Fitting an antibody to a charged surface with greasy patches

A protein surface that mixes charged side chains with exposed leucines and prolines asks two things of a binder: cover the nonpolar patches, and compensate each charge that loses its water. That was the problem posed by this gamma-butyrobetaine hydroxylase-like N-terminal domain-containing protein from Gemmatimonadota. All structures and binding effects here were computed, not measured, and may be mistaken.

Target: MTESRIPKQIHRGERYIEITWDDDHKGRYSARELRLRCPCARCRDEMTGLPLLDPDTVPDDISPLKVSLVGSYAIRIDWNDGHSTGIYTYDFLHAICPCEECSKESGERGAGSRPLPS

Starting antibody Fv: VH: QVQLVQSGGGVVQPRRSLRLSCAASGFRRNPNGMHWVRQAPGKGLEWVAVINLLGNNSYYADSVKGRFTVSRDNSKNTLYLQMNSLRAEDTSVYYCARGNLAGGYPGGPPDGLETWGQGTLVTVSS VL: QPVLTQPPSASGSPGQRVTISCSGSSSNSKFLWVNWYQQLPGTAPKLLIYSNKKRPSGVPDRFSGSKSGTSASLAISGLQSEDEAVYYCAALDISRKEPVVFGGGTKLTVL

Backbone model:
């Protein structure tokens, strides 16, 4: 059974977003990894889902400026590079959760599994 | 730790079919996009197909569209390539490869094929 | 035919720096998400570079990648005899709807 999770809390940090899920585990998502995975039509081809976004155009200091709820199923993130059109569903965010529990289950870390530059 | 172990290769005649398997181990779930890549003897690498984590979206190279079908069984962490209507030019070593995490959409970011199977040879010969 | 163009061969002496080029076609004007792979004889490819210039854990920093426009380069500094291999570039091709298209490969000989 693929389990849908709902966030209990979403904390916006300078270089990350942290989600506490309804089973109390926490995932800390790298801002850069979330920005690179923006699902909007400007960042992904609508027909194929292939990424249109060039990773070189995302600044190293990318930061979430604002997080807004979208209905009961998603968030929208306003980025400091001016991008604000991505709707990140909770199913998507849970699927890529980088926490140790989710990483152990997949054998690979989630969106934040690769080290960030200091 | 993460391993991809392949099976199902062999010698077949043209216009026949063959099914390749790629069993993943070292984890309980495989949320990653899974790929097939082939290499003809003495030639370069050619991407063949990808399937997303849910198994409901797949994409194919033009050279195999309509003949090959990729599928996955997430309960067994196993990837399959069904190859129908085989041709001499399909003769290759076939690799399965695990892409980066791709939450819910095909291919995900093309952020590298990090884990590769050992390869299995398919020879299509009269 | 490979969509990405690489020189078929390259060579260098131990300790030298070698650069391997990779050029995208005009039909792939985006030329995004460049990867580089090393393939030793008789083995599966190994990822060296992803996201144009990032290295996976365990890949030495003497391997570096760069991209400009529709051209990319892999540089290998401090060349060693175990670097003798075939090197492939790969990139996203939106027009072909392919997440990974490979170059033809470059055979590196260490003299």
């Amino acid at each position: 059974m693929t389990e849908s999770r709902i966030p209990k809390q979403i904390h916006r940090g300078e270089r990350y977003i942290e989600i506490t899920w309804d089973d109390d585990h926490k995932g800390r998502y790298s801002a850069r990894e979330l920005r690179l995975r923006c699902p909007c039509a400007r960042c992904r081809d609508e027909m194929t889902g292939l990424p249109l976004l060039d990773p070189d155009t995302v600044p190293d200091d990318i930061s979430p400026l604002k997080v807004s709820l979208v209905g009961s199923y998603a968030i929208r993130i306003d980025w400091n590079d001016g991008h604000s059109t991505g709707i990140y569903t909770y199913d998507f965010l849970h699927a890529i959760c980088p926490c140790e529990e989710c990483s152990k289950e997949s054998g690979e870390r989630g969106a934040g599994s690769r080290p960030l530059p200091s | 730790q993460v391993q991809l172990v392949q099976s199902g290769g062999g010698v077949v005649q043209p216009r026949r079919s063959l099914r390749l398997s790629c069993a993943a181990s070292g984890f309980r779930r495989n949320p990653n996009g899974m790929h097939w890549v082939r290499q003809a003897p003495g030639k370069g690498l050619e991407w063949v197909a990808v399937i997303n984590l849910l198994g409901n979206n797949s994409y194919y190279a033009d050279s195999v569209k309509g003949r090959f079908t990729v599928s996955r069984d997430n309960s067994k962490n196993t990837l399959y390539l069904q190859m129908n209507s085989l041709r001499a030019e399909d003769t290759s070593v076939y690799y399965c490869a695990r892409g980066n995490l791709a939450g819910g959409y095909p291919g995900g970011p093309p952020d590298g094929l990090e884990t590769w199977g050992q390869g299995t040879l398919v020879t299509v010969s009269s | 035919q490979p969509v990405l163009t690489q020189p078929p061969s390259a060579s260098g002496s131990p300790g030298q720096r070698v650069t391997i080029s990779c050029s995208g076609s005009s039909s792939n004007s985006k030329f995004l998400w460049v990867n580089w792979y090393q393939q030793l004889p008789g083995t599966a490819p190994k990822l060296l570079i992803y996201s144009n210039k990032k290295r996976p854990s365990g890949v030495p920093d003497r391997f570096s990648g760069s991209k400009s426009g529709t051209s990319a380069s892999l540089a290998i500094s401090g060349l060693q005899s175990e670097d003798e291999a075939v090197y492939y570039c790969a990139a996203l091709d939106i027009s072909r709807k392919e997440p990974v298209v490979f170059g033809g490969g470059t055979k590196l000989t260490v003299l």

HC and LC mark the antibody's heavy and light chains, each numbered sequentially; residues without a chain label belong to the target. Each mutant was built on the current lead and compared with it.

Mutant 1. HC D111→S with LC Y50→I was predicted to be harmful. Both original residues met R114, HC D111 through a salt bridge and a backbone hydrogen bond, LC Y50 through packing. The mutant could not be placed reliably on the target, perhaps because that arginine lost both a countercharge and an aromatic neighbor.

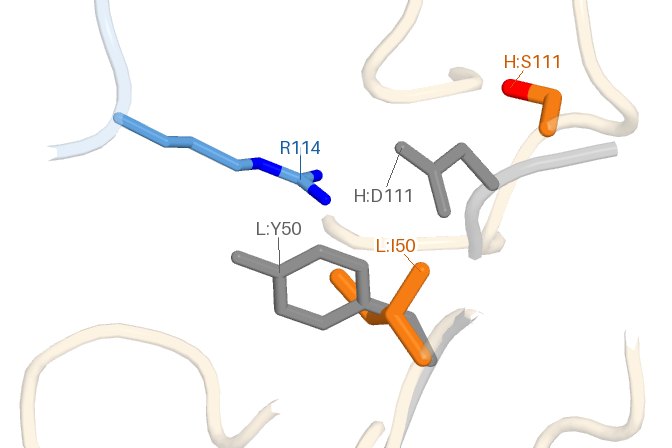
HC D111→S and LC Y50→I laid onto the earlier pose near R114, with old side chains gray, new ones orange and target residues blue. Only one of the repeated predictions is pictured each time, with dashes for its possible hydrogen bonds; only those that persist from model to model count as bonds in the text.

Mutant 2. HC Y105→L with LC Y50→V was inferior by the score. HC Y105 had lain against R44 and hydrogen-bonded to it, while LC Y50 rested on R114. Neither smaller, aliphatic replacement kept a stable contact, and hydrogen bonds to T48 and D54 disappeared elsewhere. The starting design remained the current lead.

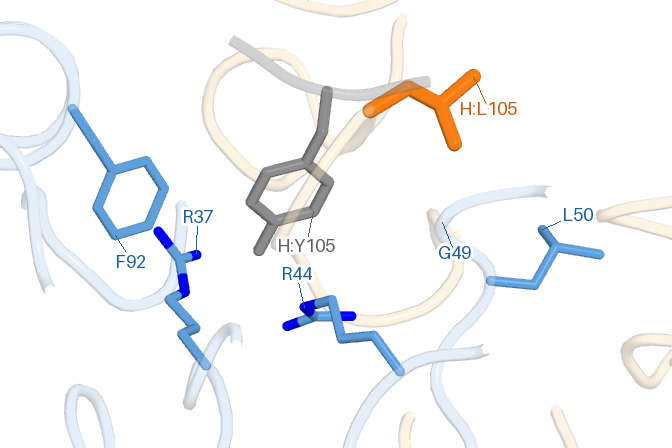
HC Y105→L, with R37, R44, L50 and F92.

Mutant 3. LC W33→F with LC N52→L gave a large predicted loss. The tryptophan had covered L36, P51 and P55 and hydrogen-bonded to the L53 backbone; the asparagine had bonded to D54 and D56. No dependable pose emerged. Neither new side chain can donate a hydrogen bond, a plausible cause, though the blame cannot be divided.

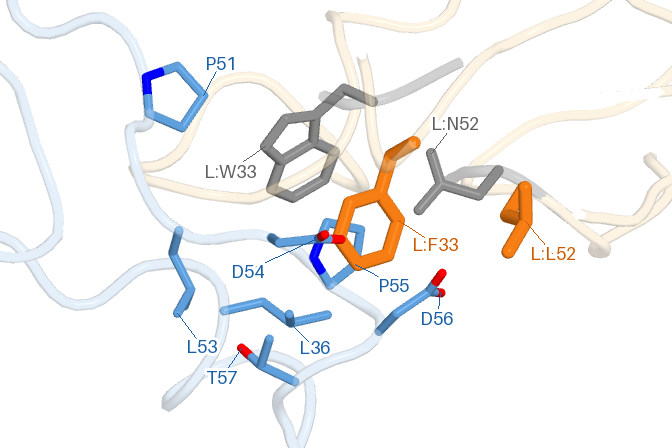
LC W33→F and LC N52→L laid onto the earlier pose, with L36, P51, L53, D54, P55 and D56.

Mutant 4. HC G108→P with HC P109→D produced a predicted gain. In CDR-H3, a glycine that only grazed P51 became a proline packed against L50, and a proline resting on R37 became an aspartate forming a salt bridge with it. Nonpolar now met nonpolar and acid met base, which apparently outweighed contacts lost with S106, R44 and L50 elsewhere. This became the current lead.

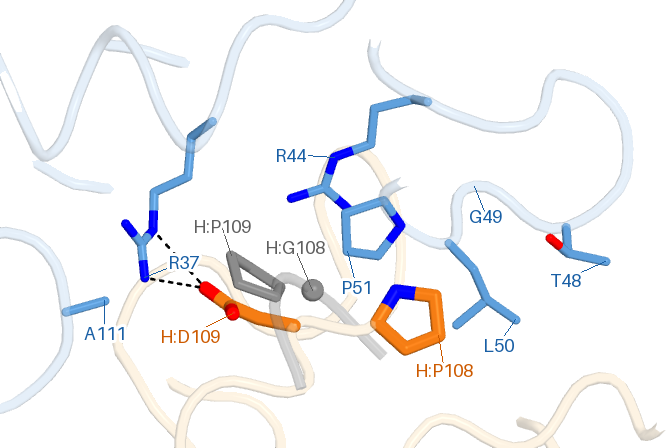
HC G108→P and HC P109→D, with R37, L50 and P51.

Mutant 5. Together, HC N100→V, HC L101→K, HC E114→Q and LC S57→L were predicted to be harmless, but no improvement. HC K101 traded the leucine's packing on I96 for a salt bridge with E33, while the other three new residues made no lasting contact. The pose moved, and gains and losses may have canceled. None of the mutations was kept.

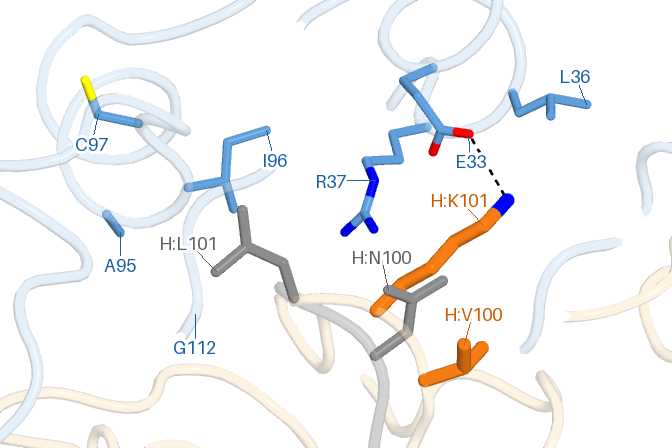
HC L101→K and HC N100→V, with E33, R37 and I96.

Mutant 6. A predicted loss followed HC N100→D, HC Y105→N, LC D93→N and LC I94→Y. LC Y94 kept the packing on L52 and added packing and a hydrogen bond at P51, in a shifted pose. However, HC Y105 had been lying against F92, and asparagine merely brushed R37 and R44. The other two positions had little contact before or after. Losing the aromatic pairing may have mattered, but four mutations obscure the cause.

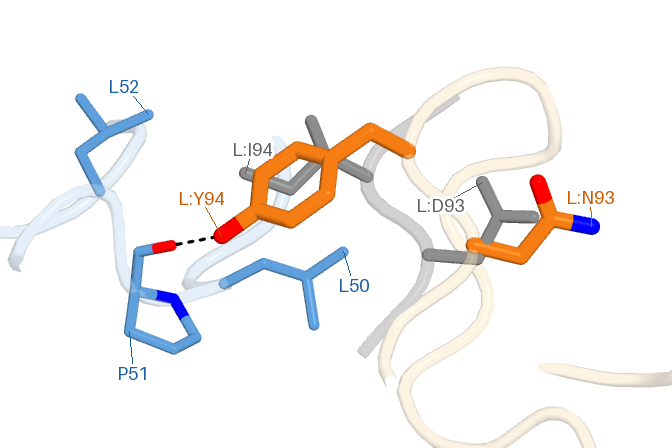
LC I94→Y and LC D93→N, with L50, P51 and L52.

Mutant 7. HC N30→R left the score essentially level. The asparagine in CDR-H1 had no regular partner, whereas arginine, in an altered pose, lay along A95, I96 and C97 and hydrogen-bonded to the backbone of the last two. The contacts do not explain why this brought no advantage. The current lead stayed.

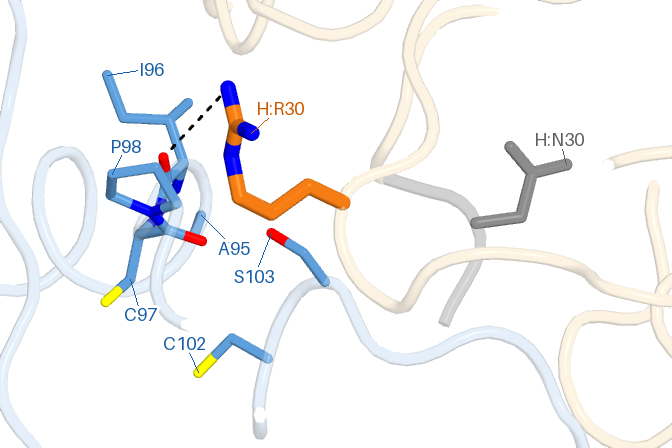
HC N30→R, with the old binder laid onto the new pose near A95, I96 and C97.

Mutant 8. HC N100→R with HC Y105→P made little predicted difference. Arginine replaced a glancing contact at R37 with a salt bridge to E33, while proline gave up most of the tyrosine's packing on F92. The pose shifted, and one effect may have offset the other. The pair was not carried forward.

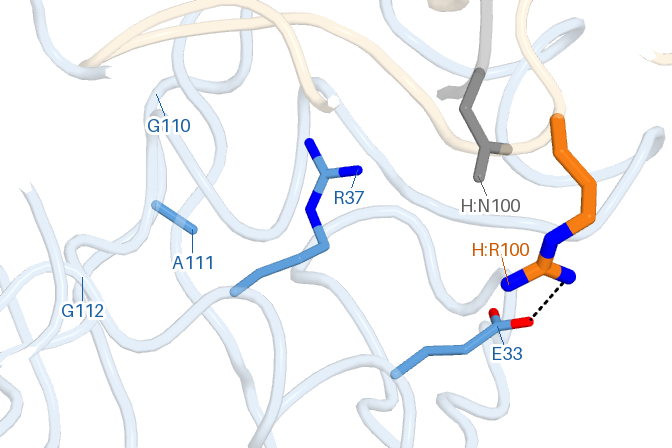
HC N100→R, with E33 and R37.

Mutant 9. HC P106→Y was superior by the score. Tyrosine kept the proline's packing on P39 and R44 and also reached F92, while neighboring HC Y105 gained contact with A95. The larger ring probably covered this partly nonpolar surface more fully. As the only mutation, it earned the credit and joined the current lead.

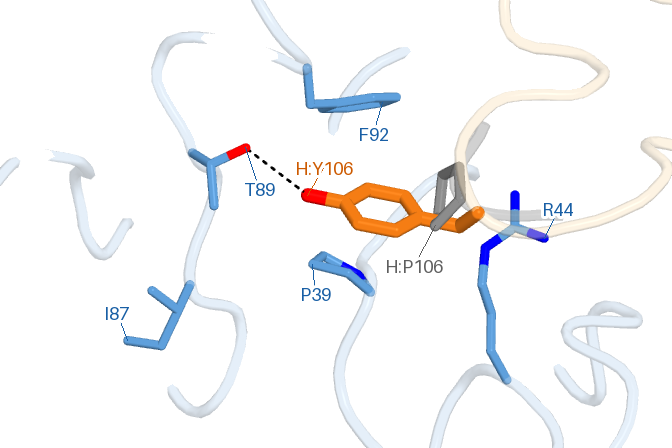
HC P106→Y, with P39, R44 and F92.

Mutant 10. The combination of HC N30→R, HC P31→L, LC K54→R and LC E98→I was predicted to be helpful. As the pose adjusted, HC R30 went where asparagine had made no contact, packing on C102 and S103 and hydrogen-bonding to the C97 and S103 backbones. LC R54 packed on R32, although the like charges stayed close. HC L31 and LC I98 gave up faint contacts, while HC L53 reached A95 and HC P108 reached G49. Since HC N30→R alone had been neutral on an earlier lead, the gain cannot simply be assigned to it. All four entered the current lead.

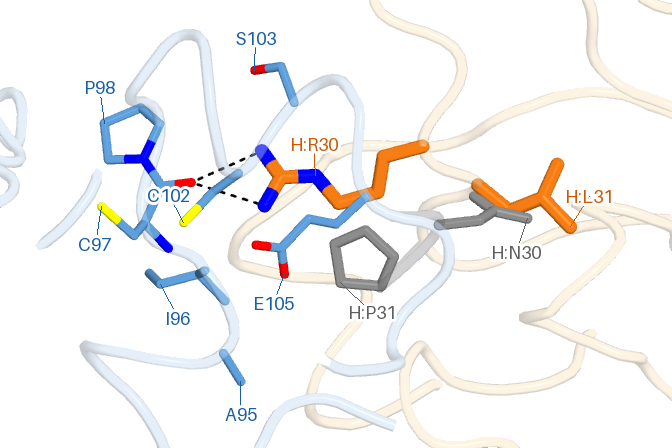
HC N30→R and HC P31→L, with C97, C102 and S103.

Mutant 11. HC R30→N, HC A102→Y, HC D109→G and HC G112→S proved far inferior by the score. HC Y102 packed on R37 just as alanine had, and HC position 112 remained out of contact. The other two mutations erased the bonds to C97 and S103 and a salt bridge to R37. The pose changed and HC N100 also lost its hydrogen bond to R37. Those losses likely outweighed a new salt bridge from HC R29 to E105.

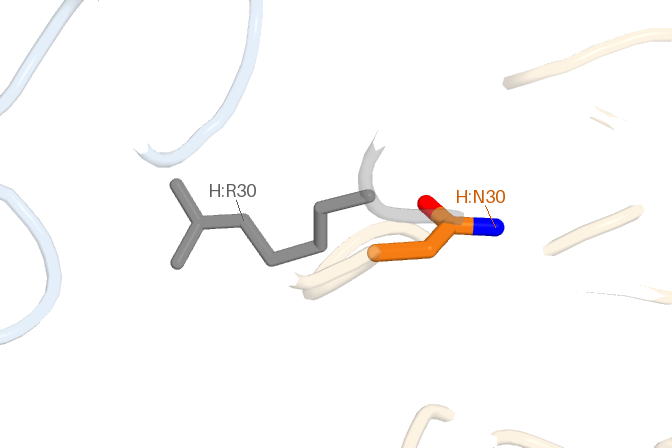
HC R30→N, with the old binder laid onto the new pose and no target residue near enough to draw.

Mutant 12. HC G103→E, HC Y105→W, LC W33→Y and LC I94→D brought a steep predicted loss. HC W105 extended its packing from F92 and A95 to D91, but neither new acid found a partner. LC Y33 kept the hydrogen bond to L53 while losing the one to P51, along with packing on L36, R37 and L53. In the displaced pose, HC D111 also lost a salt bridge it had been making with R37. Shrinking the tryptophan is one suspect among several.

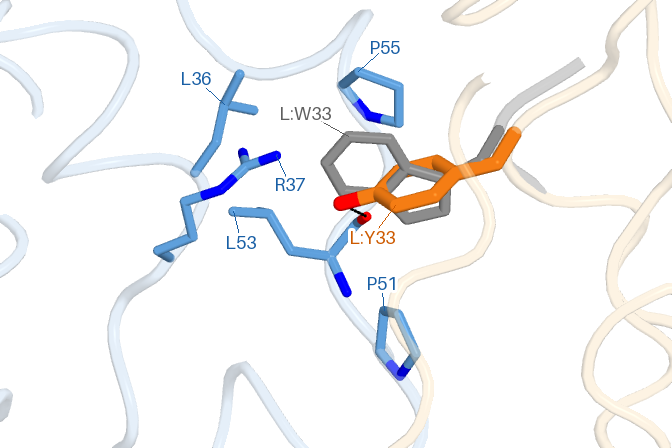
LC W33→Y, with L36, R37, P51, L53 and P55.

Mutant 13. On its own, HC D111→F was predicted to be very harmful. Phenylalanine packed on R37 where aspartate had formed a salt bridge. The pose moved, breaking the HC N100 hydrogen bond to the same arginine. Covering R37 seemed a poor substitute for balancing its charge.

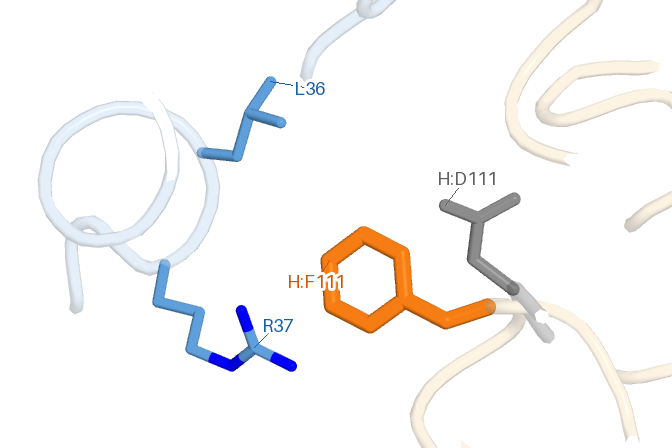
HC D111→F, with L36 and R37.

Mutant 14. LC L92→R was much inferior by the score. Arginine preserved the leucine's packing on L50 and P51 and even added a hydrogen bond to the P51 backbone. Yet the pose shifted, and HC N100 and HC A102 both lost contact with R37. A long, charged side chain on this nonpolar patch probably disturbed the surrounding fit.

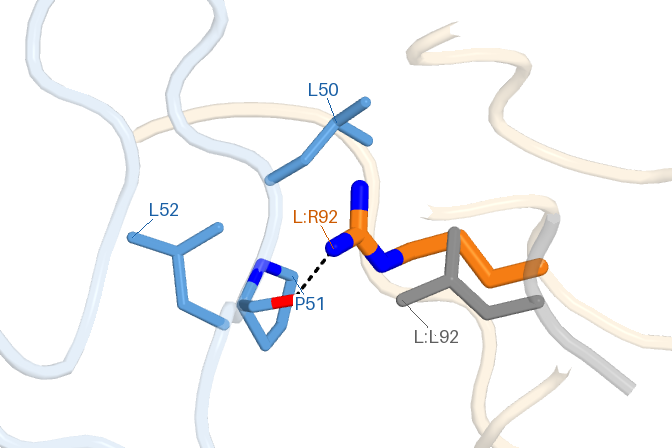
LC L92→R, with L50, P51 and L52.

The best design was mutant 10, far superior to the start by the score and with a confidently modelled interface. It carried HC N30→R, HC P31→L, HC P106→Y, HC G108→P, HC P109→D, LC K54→R and LC E98→I.

Final antibody Fv: VH: QVQLVQSGGGVVQPRRSLRLSCAASGFRRRLNGMHWVRQAPGKGLEWVAVINLLGNNSYYADSVKGRFTVSRDNSKNTLYLQMNSLRAEDTSVYYCARGNLAGGYYGPDPDGLETWGQGTLVTVSS VL: QPVLTQPPSASGSPGQRVTISCSGSSSNSKFLWVNWYQQLPGTAPKLLIYSNKRRPSGVPDRFSGSKSGTSASLAISGLQSEDEAVYYCAALDISRKIPVVFGGGTKLTVL

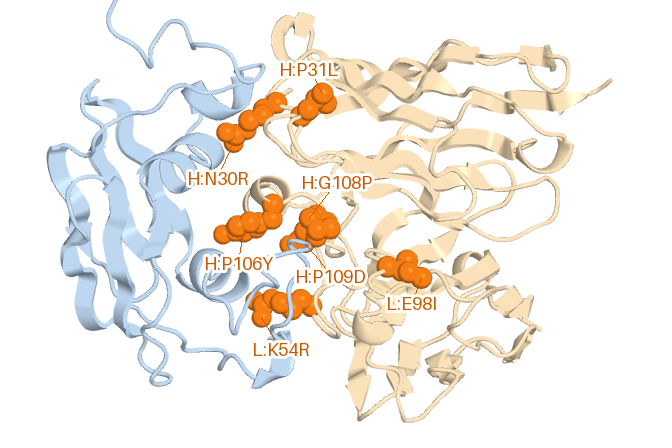
The final complex, with the target pale blue, the binder pale orange and side chains that differ from the start as orange spheres.

For this target, the predictions favor acids at HC 109 and HC 111 around R37, supported by a hydrogen bond from HC N100. They favor nonpolar cover for L50 and P51 from HC P108, HC P110 and LC L92, and tyrosines against F92, with better evidence at HC 106 than at HC 105. LC W33 supplies both a broad ring and backbone hydrogen bonds, while LC N52 and LC K67 meet the acidic patch at D54. HC R30 reaches C97 and S103, though its benefit may depend on the other mutations.

The predictions argue against replacing HC D111 with a hydrophobe or putting arginine at LC 92 and, less cleanly, against shrinking LC W33. They also discourage judging a mutation by its new contacts alone, since an added bond sometimes came with a shifted pose and losses elsewhere.